# Mutations in a nanobody modeled against a putative gammaproteobacterial protein

The target is a putative inner membrane or exported protein from Gammaproteobacteria, possibly a single domain of it.

Target sequence: MSMTADKLAGLLESKGMTIFTRVKHSDSAKKVGVELRPTELIIFGNPKVGSPLMACNQSVAIDLPQKALIMEDDQGEVWLVYNSPSYLAARHHIEGCDKVLSKVEGALANFAKGATQ

Starting nanobody, numbered sequentially: QVQLQESGGGLVQPGGSLRLSCAASGRISSDDAVSWFRQAPGKEREFVAVASLGGGRTFYADSVQGRFTVSRDDAKNTVYLQMNSLKPEDTAVYYCAIDLRHIVIAKDDYWGQGTQVTVSA

The two are predicted to dock like this:
């Protein structure tokens, strides 16, 4: 669990992304007496990536900076989860901007692949 | 558990066409997407295309735009990559992966095994 999150953070930094914060949801849940399987959110970004996406539709800013969720399921499997650009485009009704969306799609997929290998 | 199986690779001449299939077994939902990646020897995997299963948008890498088309058959849990006007640079192992609005897990079984595409005279 923490190994995947640490690998992702390292990969993001090596590619010029800023880690704004790591939100350790399961630690916070423990403090209020709630059992929660390991759950961590990494919030990260770079204006070179986020700004072009917001130029496509300003409302996408409510979903930025990008975030990746690392969590364990009830079988002990580790999942790395993020909001895909196709989802963001649908949610915010983005038409056009295929080049920006494709670049972000590829970058996120490569980070996820690198962190989960 | 979702398992992915790629098929349809092979040897083809430049300018030729191939259609790859990515068949999913197990439960997938309309919020999911299937992505295609490829990896040439000595290179990192690169993004090729993504198709949302629930009516989202399809995106292509610049290197394949206009030549490759993704389609899907939701009844068969299968996504296709139609590859036209193939070039030697398209030679690679092609992989599909589930995008759940989330990239699936550390284990290789959420990626298919890959199918080899070779473009040479």
């Amino acid at each position: 669990m923490s190994m995947t999150a640490d690998k992702l953070a390292g990969l993001l930094e090596s590619k010029g992304m800023t880690i704004f914060t790591r939100v350790k949801h399961s630690d916070s849940a423990k403090k209020v007496g709630v059992e929660l399987r390991p759950t961590e959110l990494i919030i990260f970004g770079n204006p070179k990536v986020g700004s072009p996406l917001m130029a496509c539709n300003q409302s996408v800013a409510i979903d930025l900076p990008q975030k990746a969720l690392i969590m364990e399921d009830d079988q002990g499997e580790v999942w790395l989860v993020y909001n895909s650009p196709s989802y963001l485009a649908a949610r915010h009704h983005i038409e056009g901007c295929d080049k920006v969306l494709s670049k972000v799609e590829g970058a996120l997929a490569n980070f996820a692949k690198g962190a989960t290998q | 558990q979702v398992q992915l199986q790629e098929s349809g690779g092979g040897l083809v001449q430049p300018g030729g066409s191939l259609r790859l299939s990515c068949a999913a077994s197990g439960r997938i939902s309309s919020d999911d997407a299937v992505s295609w990646f490829r990896q040439a020897p000595g290179k990192e995997r690169e993004f090729v295309a993504v198709a949302s299963l629930g009516g989202g948008r399809t995106f292509y890498a610049d290197s394949v735009q206009g030549r490759f088309t993704v389609s899907r058959d939701d009844a068969k849990n299968t996504v296709y990559l139609q590859m036209n006007s193939l070039k030697p640079e398209d030679t690679a192992v092609y992989y599909c992966a589930i995008d759940l609005r989330h990239i699936v897990i550390a284990k290789d079984d959420y990626w298919g095994q890959g199918t080899q595409v070779t473009v040479s005279a």

All structures and binding outcomes here are computed from models of the binder–target complex, and none is measured.

(1) The first design introduces p.Lys107Arg into CDR3 of the starting binder, which has no reliable modeled placement and thus no assignable contacts. The variant shows better predicted binding and becomes the template, the best design so far. Arg107 forms a salt bridge with target Glu77 and lies against Trp79. Its flat guanidinium group probably suits these acidic and aromatic neighbors better than lysine's amine.

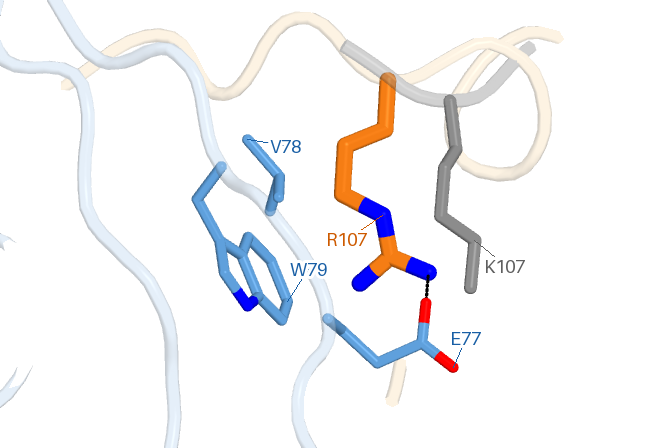
p.Lys107Arg near target Glu77 and Trp79, with the old binder overlaid on the new pose (old side chain gray, new orange, target residues blue). The close-ups each come from a single predicted structure, whose polar contacts are dashed; only those that persist from model to model count as bonds in the text.

(2) The mutation p.Phe59Tyr alters a CDR2 ring that rests against target Ser86, Asp98, Leu101 and Glu105. It is likely detrimental to binding relative to the template and is dropped. The binder no longer docks reliably, perhaps because the site cannot accommodate an added hydroxyl.

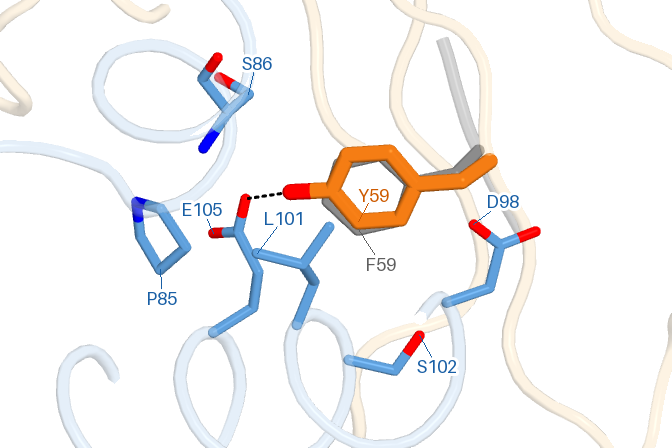
p.Phe59Tyr with target Ser86, Asp98, Leu101 and Glu105.

(3) This design combines p.Val104Ile and p.Arg107Ile. Binder Val104 pairs its backbone with target Tyr82 and touches that residue and Ser84, while Arg107 engages Glu77 and Trp79. The predicted verdict is strongly unfavorable, and the template stands. No dependable complex emerges. Crowding at 104 or loss of arginine at 107 could be responsible.

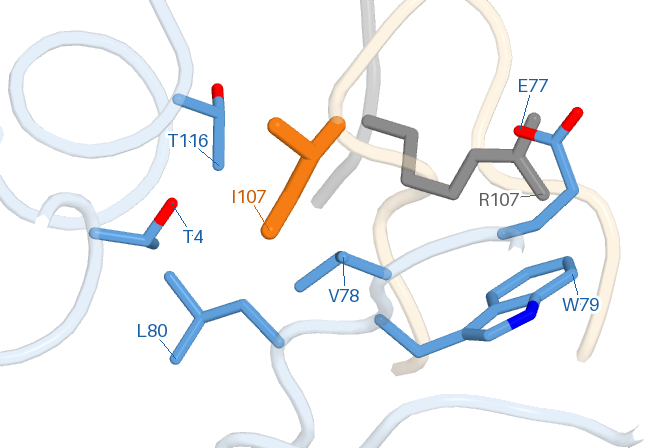
p.Arg107Ile with target Glu77, Val78 and Trp79.

(4) The binder is changed by p.Ile105Pro and p.Arg107Val, replacing residues that both touch target Trp79. A large predicted impairment follows, and neither is kept. The binder's placement becomes uncertain. Proline may distort the stretch of CDR3 that pairs with the target strand, and valine cannot form the Glu77 salt bridge.

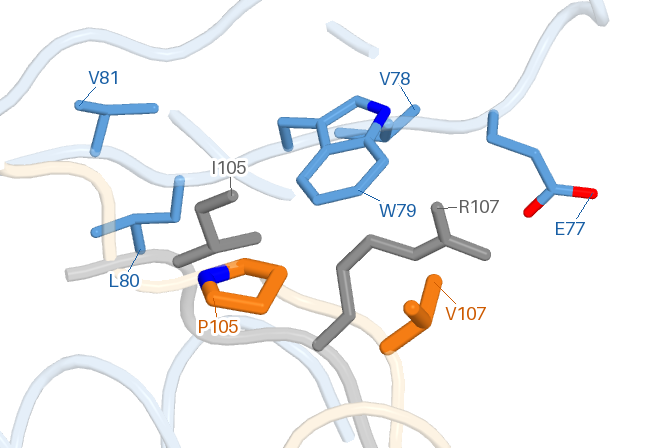
p.Ile105Pro and p.Arg107Val beside target Glu77 to Val81.

(5) Next come p.Ala106Phe and p.Asp108Asn. Binder Ala106 shares a backbone hydrogen bond with target Leu80 and touches Ala112, while Asp108 only grazes Thr116 and Gln117. In summary, the pair is a predicted setback and is discarded. Without a credible docked structure, the contacts cannot explain why.

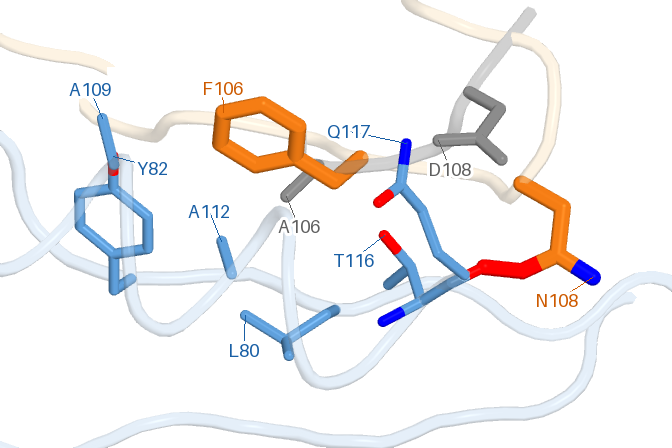
p.Ala106Phe and p.Asp108Asn with target Leu80, Ala112, Thr116 and Gln117.

(6) The same positions, one bonded to target Leu80 and one at the rim, receive p.Ala106Glu and p.Asp108Tyr. Per the model, binding moves downward, so the template is unchanged. The docking is unresolved. A carboxylate near nonpolar Leu80 and Ala112 could be costly, but the tyrosine may also contribute.

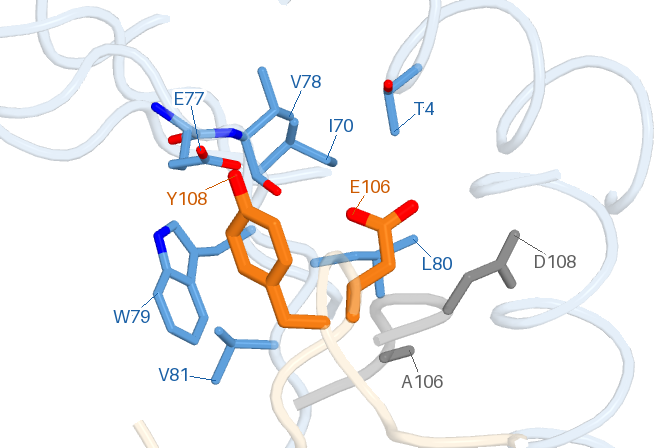
p.Ala106Glu and p.Asp108Tyr overlaid on the template's pose, with target Glu77 to Val81.

(7) The mutations p.Ile103Ala and p.Asp108Glu shorten a side chain touching target Val81 and lengthen the peripheral acid. The variant shows essentially unchanged predicted binding and is not adopted. Ala103 still reaches Val81, and Glu108 has no lasting partner, suggesting that neither original side chain contributes much.

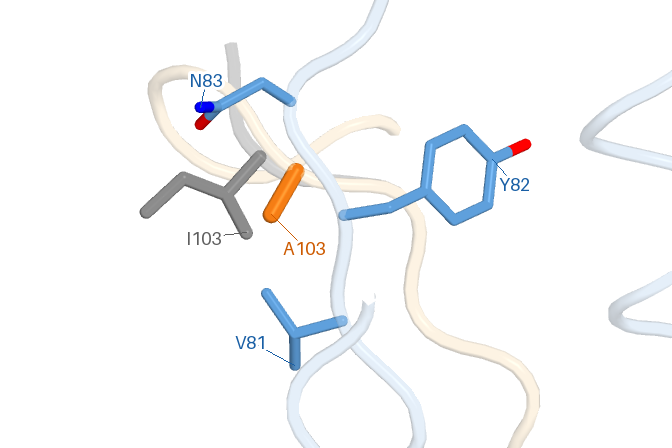
p.Ile103Ala with target Val81, Tyr82 and Asn83.

(8) This design pairs p.Phe59Ser, at the ring against target Ser86, Asp98, Leu101 and Glu105, with p.Arg107Val, at the partner of Glu77 and Trp79. The pair is likely very detrimental to binding and is rejected. The model finds no settled arrangement. Giving up the aromatic surface, the arginine or both plausibly accounts for this.

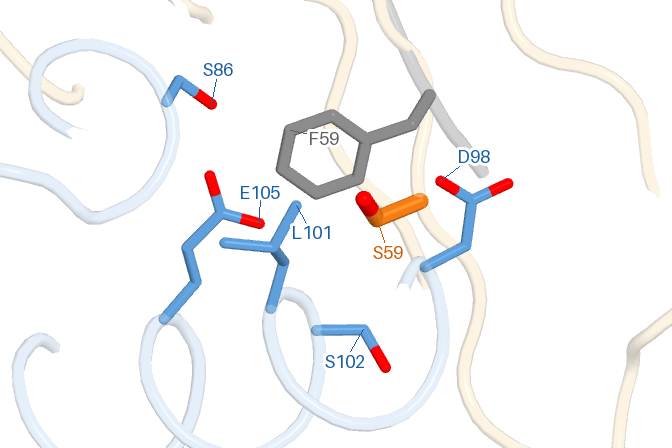
p.Phe59Ser with target Ser86, Asp98, Leu101 and Glu105.

(9) The mutations p.Ile105Leu and p.Ala106Tyr replace the residue touching target Trp79 and its neighbor, which contacts Leu80 and Ala112. The predicted verdict is strongly favorable, and this design becomes the template. Leu105 spans Trp79 and Val81. Tyr106 keeps the Leu80 backbone bond and lies against Leu80, Ala112, Lys113 and Thr116. Binder Arg57 gains contacts with target Ser86 and Ala90, and binder Glu44 with Asn110, although Arg107 loses contact with Glu77. Broader packing may underlie the gain, but neither mutation can be credited alone.

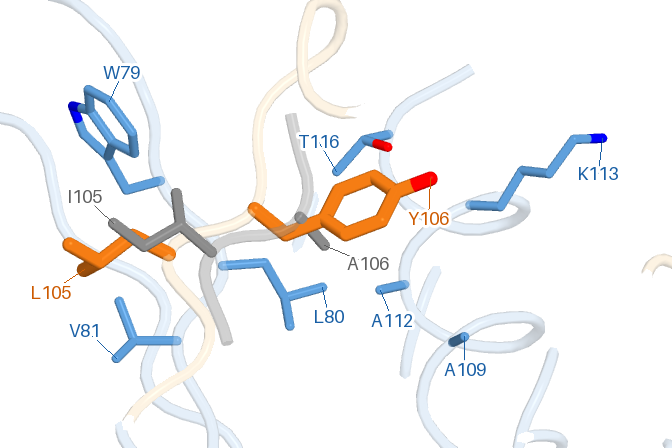
p.Ile105Leu and p.Ala106Tyr with target Trp79 to Val81, Ala112, Lys113 and Thr116.

(10) The binder is changed by p.Val104Ala and p.Leu105Val, trimming side chains that touch target Tyr82 and Ser84, and Trp79 and Val81, respectively. The model predicts a large impairment, and both are dropped. Ala104 retains Tyr82 but loses Ser84, while Val105 keeps its partners. Contacts shift elsewhere, including loss of the backbone pairing between binder Arg57 and target Ser86. The smaller side chains may fill the interface less well.

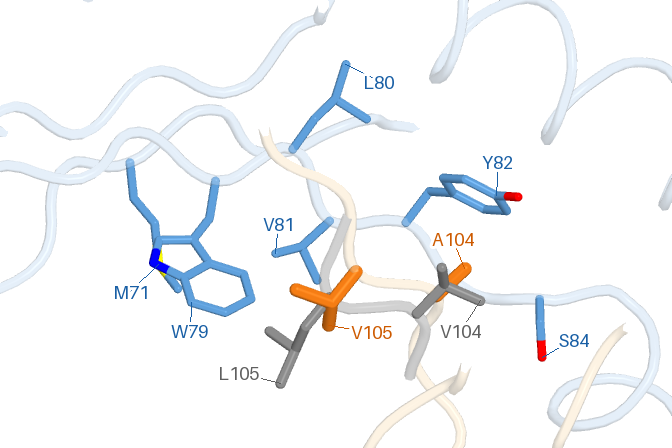
p.Val104Ala and p.Leu105Val with target Trp79, Val81, Tyr82 and Ser84.

(11) Here p.Phe59Trp enlarges the ring against target Ser86, Asp98, Leu101 and Glu105, and p.Ile103Val shortens the residue touching Val81. In summary, this is a major predicted setback, and the template stays. Trp59 gains Pro85 and Ala89 but loses Glu105, Val103 still meets Val81, and binder Arg57 loses its backbone pairing with Ser86. Since alanine appeared tolerated at 103, the bulky indole is the likelier cause.

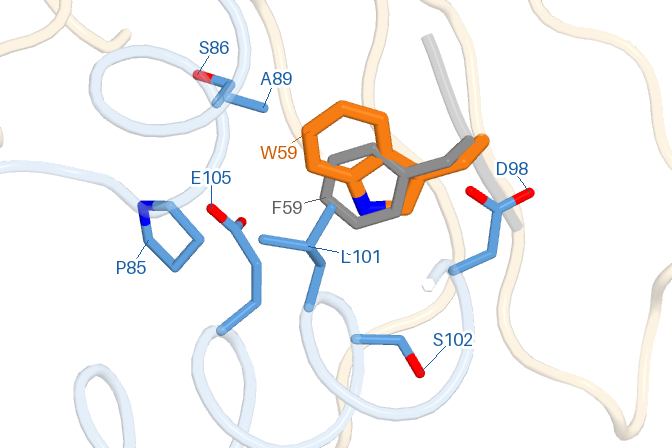
p.Phe59Trp with target Pro85, Ser86, Ala89, Asp98, Leu101 and Glu105.

(12) This design carries p.Arg57His and p.Ile103Trp. Binder Ile103 touches target Val81. Arg57, in CDR2, forms a salt bridge with target Asp98, hydrogen-bonds with Ser86 and the Ile94 and Gly96 backbone, and lies along Ala89, Ala90, Ile94 and Glu95. Per the model, binding moves sharply downward, and the pair is discarded. No trustworthy placement remains. Shorter, mostly neutral histidine probably cannot sustain arginine's network, though Trp103 may also interfere.

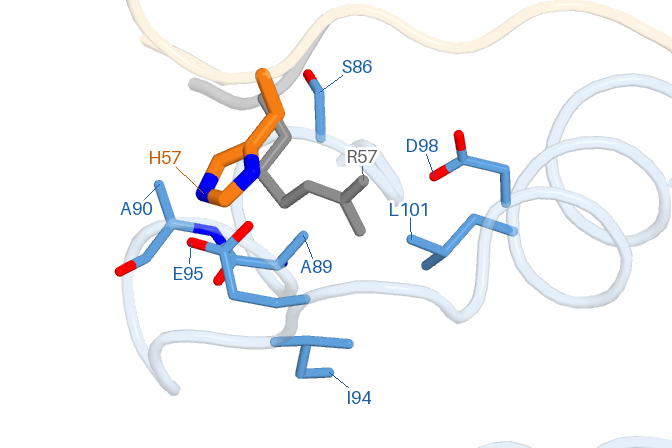
p.Arg57His with target Ser86, Ala89, Ala90, Ile94, Glu95 and Asp98.

(13) Applied alone, p.Val104Ile adds one carbon to the residue touching target Tyr82 and Ser84. The variant shows much poorer predicted binding and is not retained. The binder lacks a well-defined position. Crowding beside the backbone pairing with Tyr82 is a plausible cause, and may also have affected design 3.

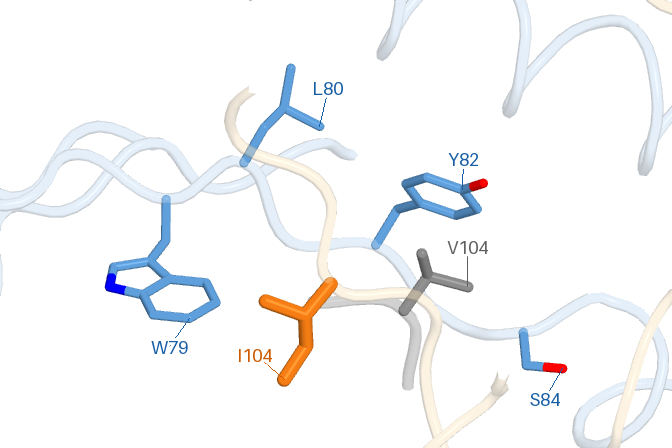
p.Val104Ile overlaid on the template's pose, with target Tyr82 and Ser84.

(14) The next mutations are p.His102Gly and p.Asp108Ser. Binder His102 pairs its backbone with target Ser84 and touches Tyr87, while Asp108 now has no persistent contact. The pair is likely beneficial for binding and forms the new template. Gly102 gives up Tyr87 but adds a hydrogen bond from its backbone to Ser84, and Ser108 remains unengaged. Binder Phe59 gains target Ser102 and binder Asp99 bonds to Ser86, while Arg57 loses Ser86 and Ala90. Glycine may let the loop settle closer, although removing the charge at 108 could also help.

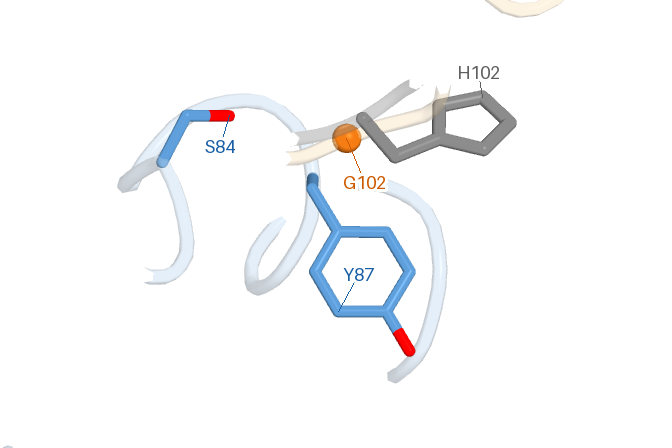
p.His102Gly with target Ser84 and Tyr87.

(15) The mutation p.Gly102Tyr places a ring on the residue whose backbone bonds to target Ser84. The predicted verdict is strongly unfavorable, so glycine stays. Tyr102 preserves those bonds and adds contacts with Ser86 and Tyr87, but binder Glu44, Val50 and Arg57 lose target Asn110, Ser86 and Ala89, respectively. The ring may gain local packing at the expense of the overall fit.

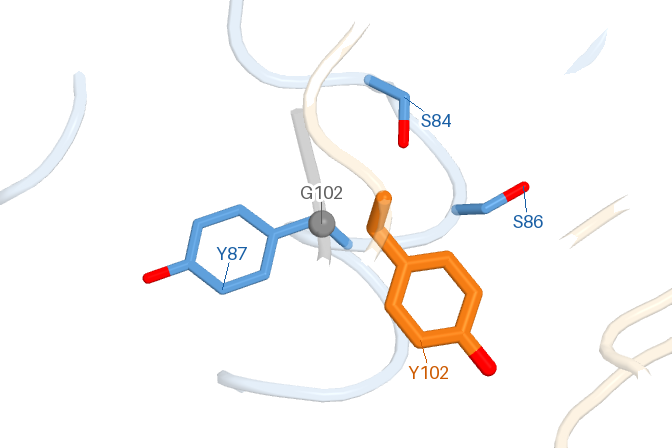
p.Gly102Tyr with target Ser84, Ser86 and Tyr87.

(16) The binder is changed by p.Arg107Ile alone, where arginine's only steady partner in this template is target Trp79. A large predicted impairment follows, and arginine is kept. Ile107 still touches Trp79, but binder Glu44, Arg57 and Tyr106 lose target Asn110, Ala89 and Leu80, respectively. Local contacts do not explain the drop, though a positive charge near Glu77 may matter even without a stable salt bridge.

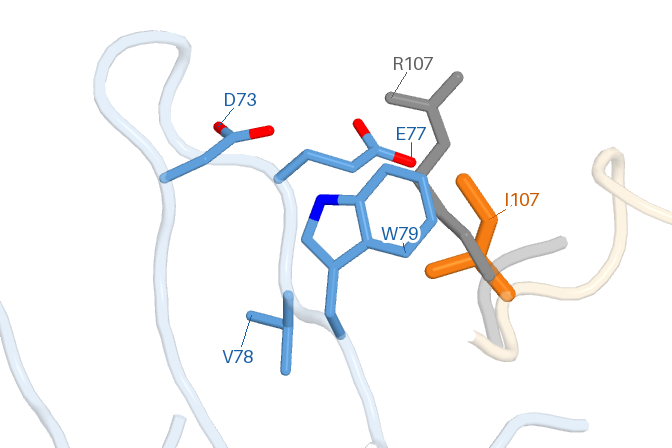
p.Arg107Ile with target Asp73, Glu77 and Trp79.

(17) The mutations p.Gly102Ile and p.Ile103Tyr enlarge the residues that meet target Ser84 and Val81. In summary, they are a major predicted setback and are dropped. The model cannot place the binder with confidence. Bulk at 102 is a reasonable suspect given design 15, but the ring at 103 may share responsibility.

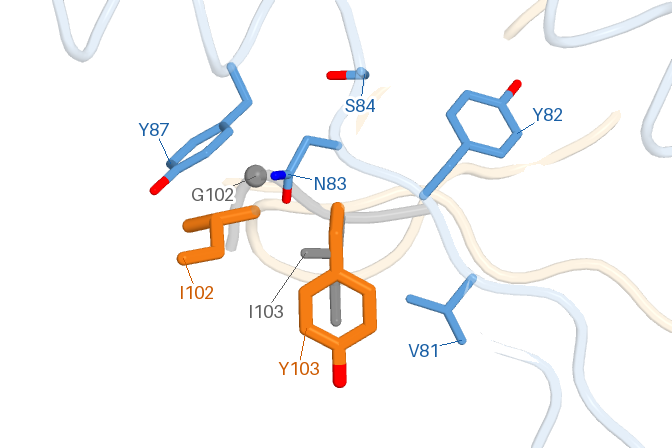
p.Gly102Ile and p.Ile103Tyr with target Val81 to Ser84 and Tyr87.

(18) This design combines p.Ile103Met, at the contact with target Val81, and p.Tyr106Ser, at the residue touching Leu80, Ala112, Lys113 and Thr116. Per the model, binding moves upward, and both are carried forward. Met103 keeps Val81. Ser106 gives up the ring's packing but keeps the backbone pairing and adds a side-chain hydrogen bond to the Leu80 backbone. Binder Arg57 regains target Ser86 and Ala90, and Trp111 meets Lys113, while the salt bridge from binder Asp62 to target Lys99 and the contacts that Phe59 and Asp99 gained in design 14 are lost. The new bond may offset the missing ring, but its effect is not separable from methionine's.

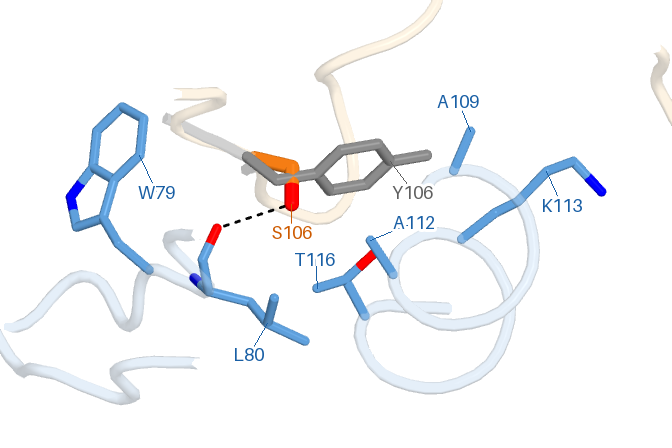
p.Tyr106Ser with target Leu80, Ala112, Lys113 and Thr116.

Design 18 is the best overall, with a confidently modeled interface and far better predicted binding than the start. It carries p.His102Gly, p.Ile103Met, p.Ile105Leu, p.Ala106Ser, p.Lys107Arg and p.Asp108Ser, all in CDR3.

Final sequence: QVQLQESGGGLVQPGGSLRLSCAASGRISSDDAVSWFRQAPGKEREFVAVASLGGGRTFYADSVQGRFTVSRDDAKNTVYLQMNSLKPEDTAVYYCAIDLRGMVLSRSDYWGQGTQVTVSA

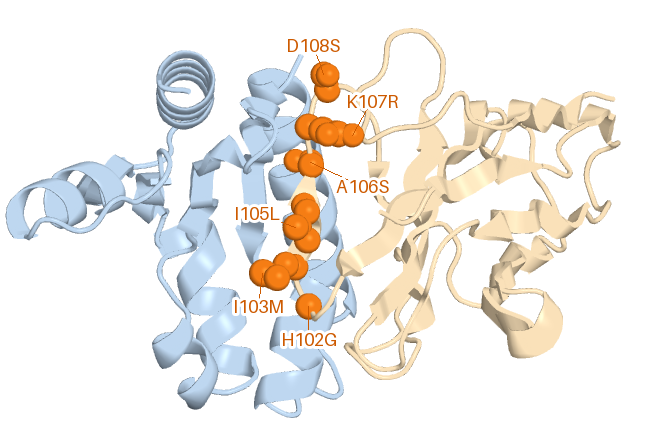
The whole final complex, with the target pale blue, the binder pale orange and side chains that differ from the start as orange spheres.

The predictions favor a CDR3 that runs along the target's strand, with binder residues 102, 104 and 106 pairing their backbones with target Ser84, Tyr82 and Leu80. They prefer glycine at 102 and valine at 104. Leucine at 105, over target Trp79 and Val81, and arginine at 107, beside Glu77 and Trp79, accompany the best designs. Serine at 106 can bond to the Leu80 backbone, though tyrosine is also accommodated. Position 103 accepts alanine, isoleucine or methionine against Val81, and 108 needs no target contact.

In CDR2, the models favor retaining Arg57 against target Asp98 and the adjoining loop, and Phe59 against Leu101 and its neighbors. Binder framework residues Phe37, Glu44, Arg45, Phe47 and Trp111 cover the target helix from Ser102 to Lys113, but their requirements are untested.

The single mutations best established as unfavorable in the predictions are tyrosine at 59 or 102 and isoleucine at 104 or 107. Tryptophan or serine at 59, histidine at 57, large rings at 103 and proline at 105 also appear best avoided, although each is tested only alongside another mutation.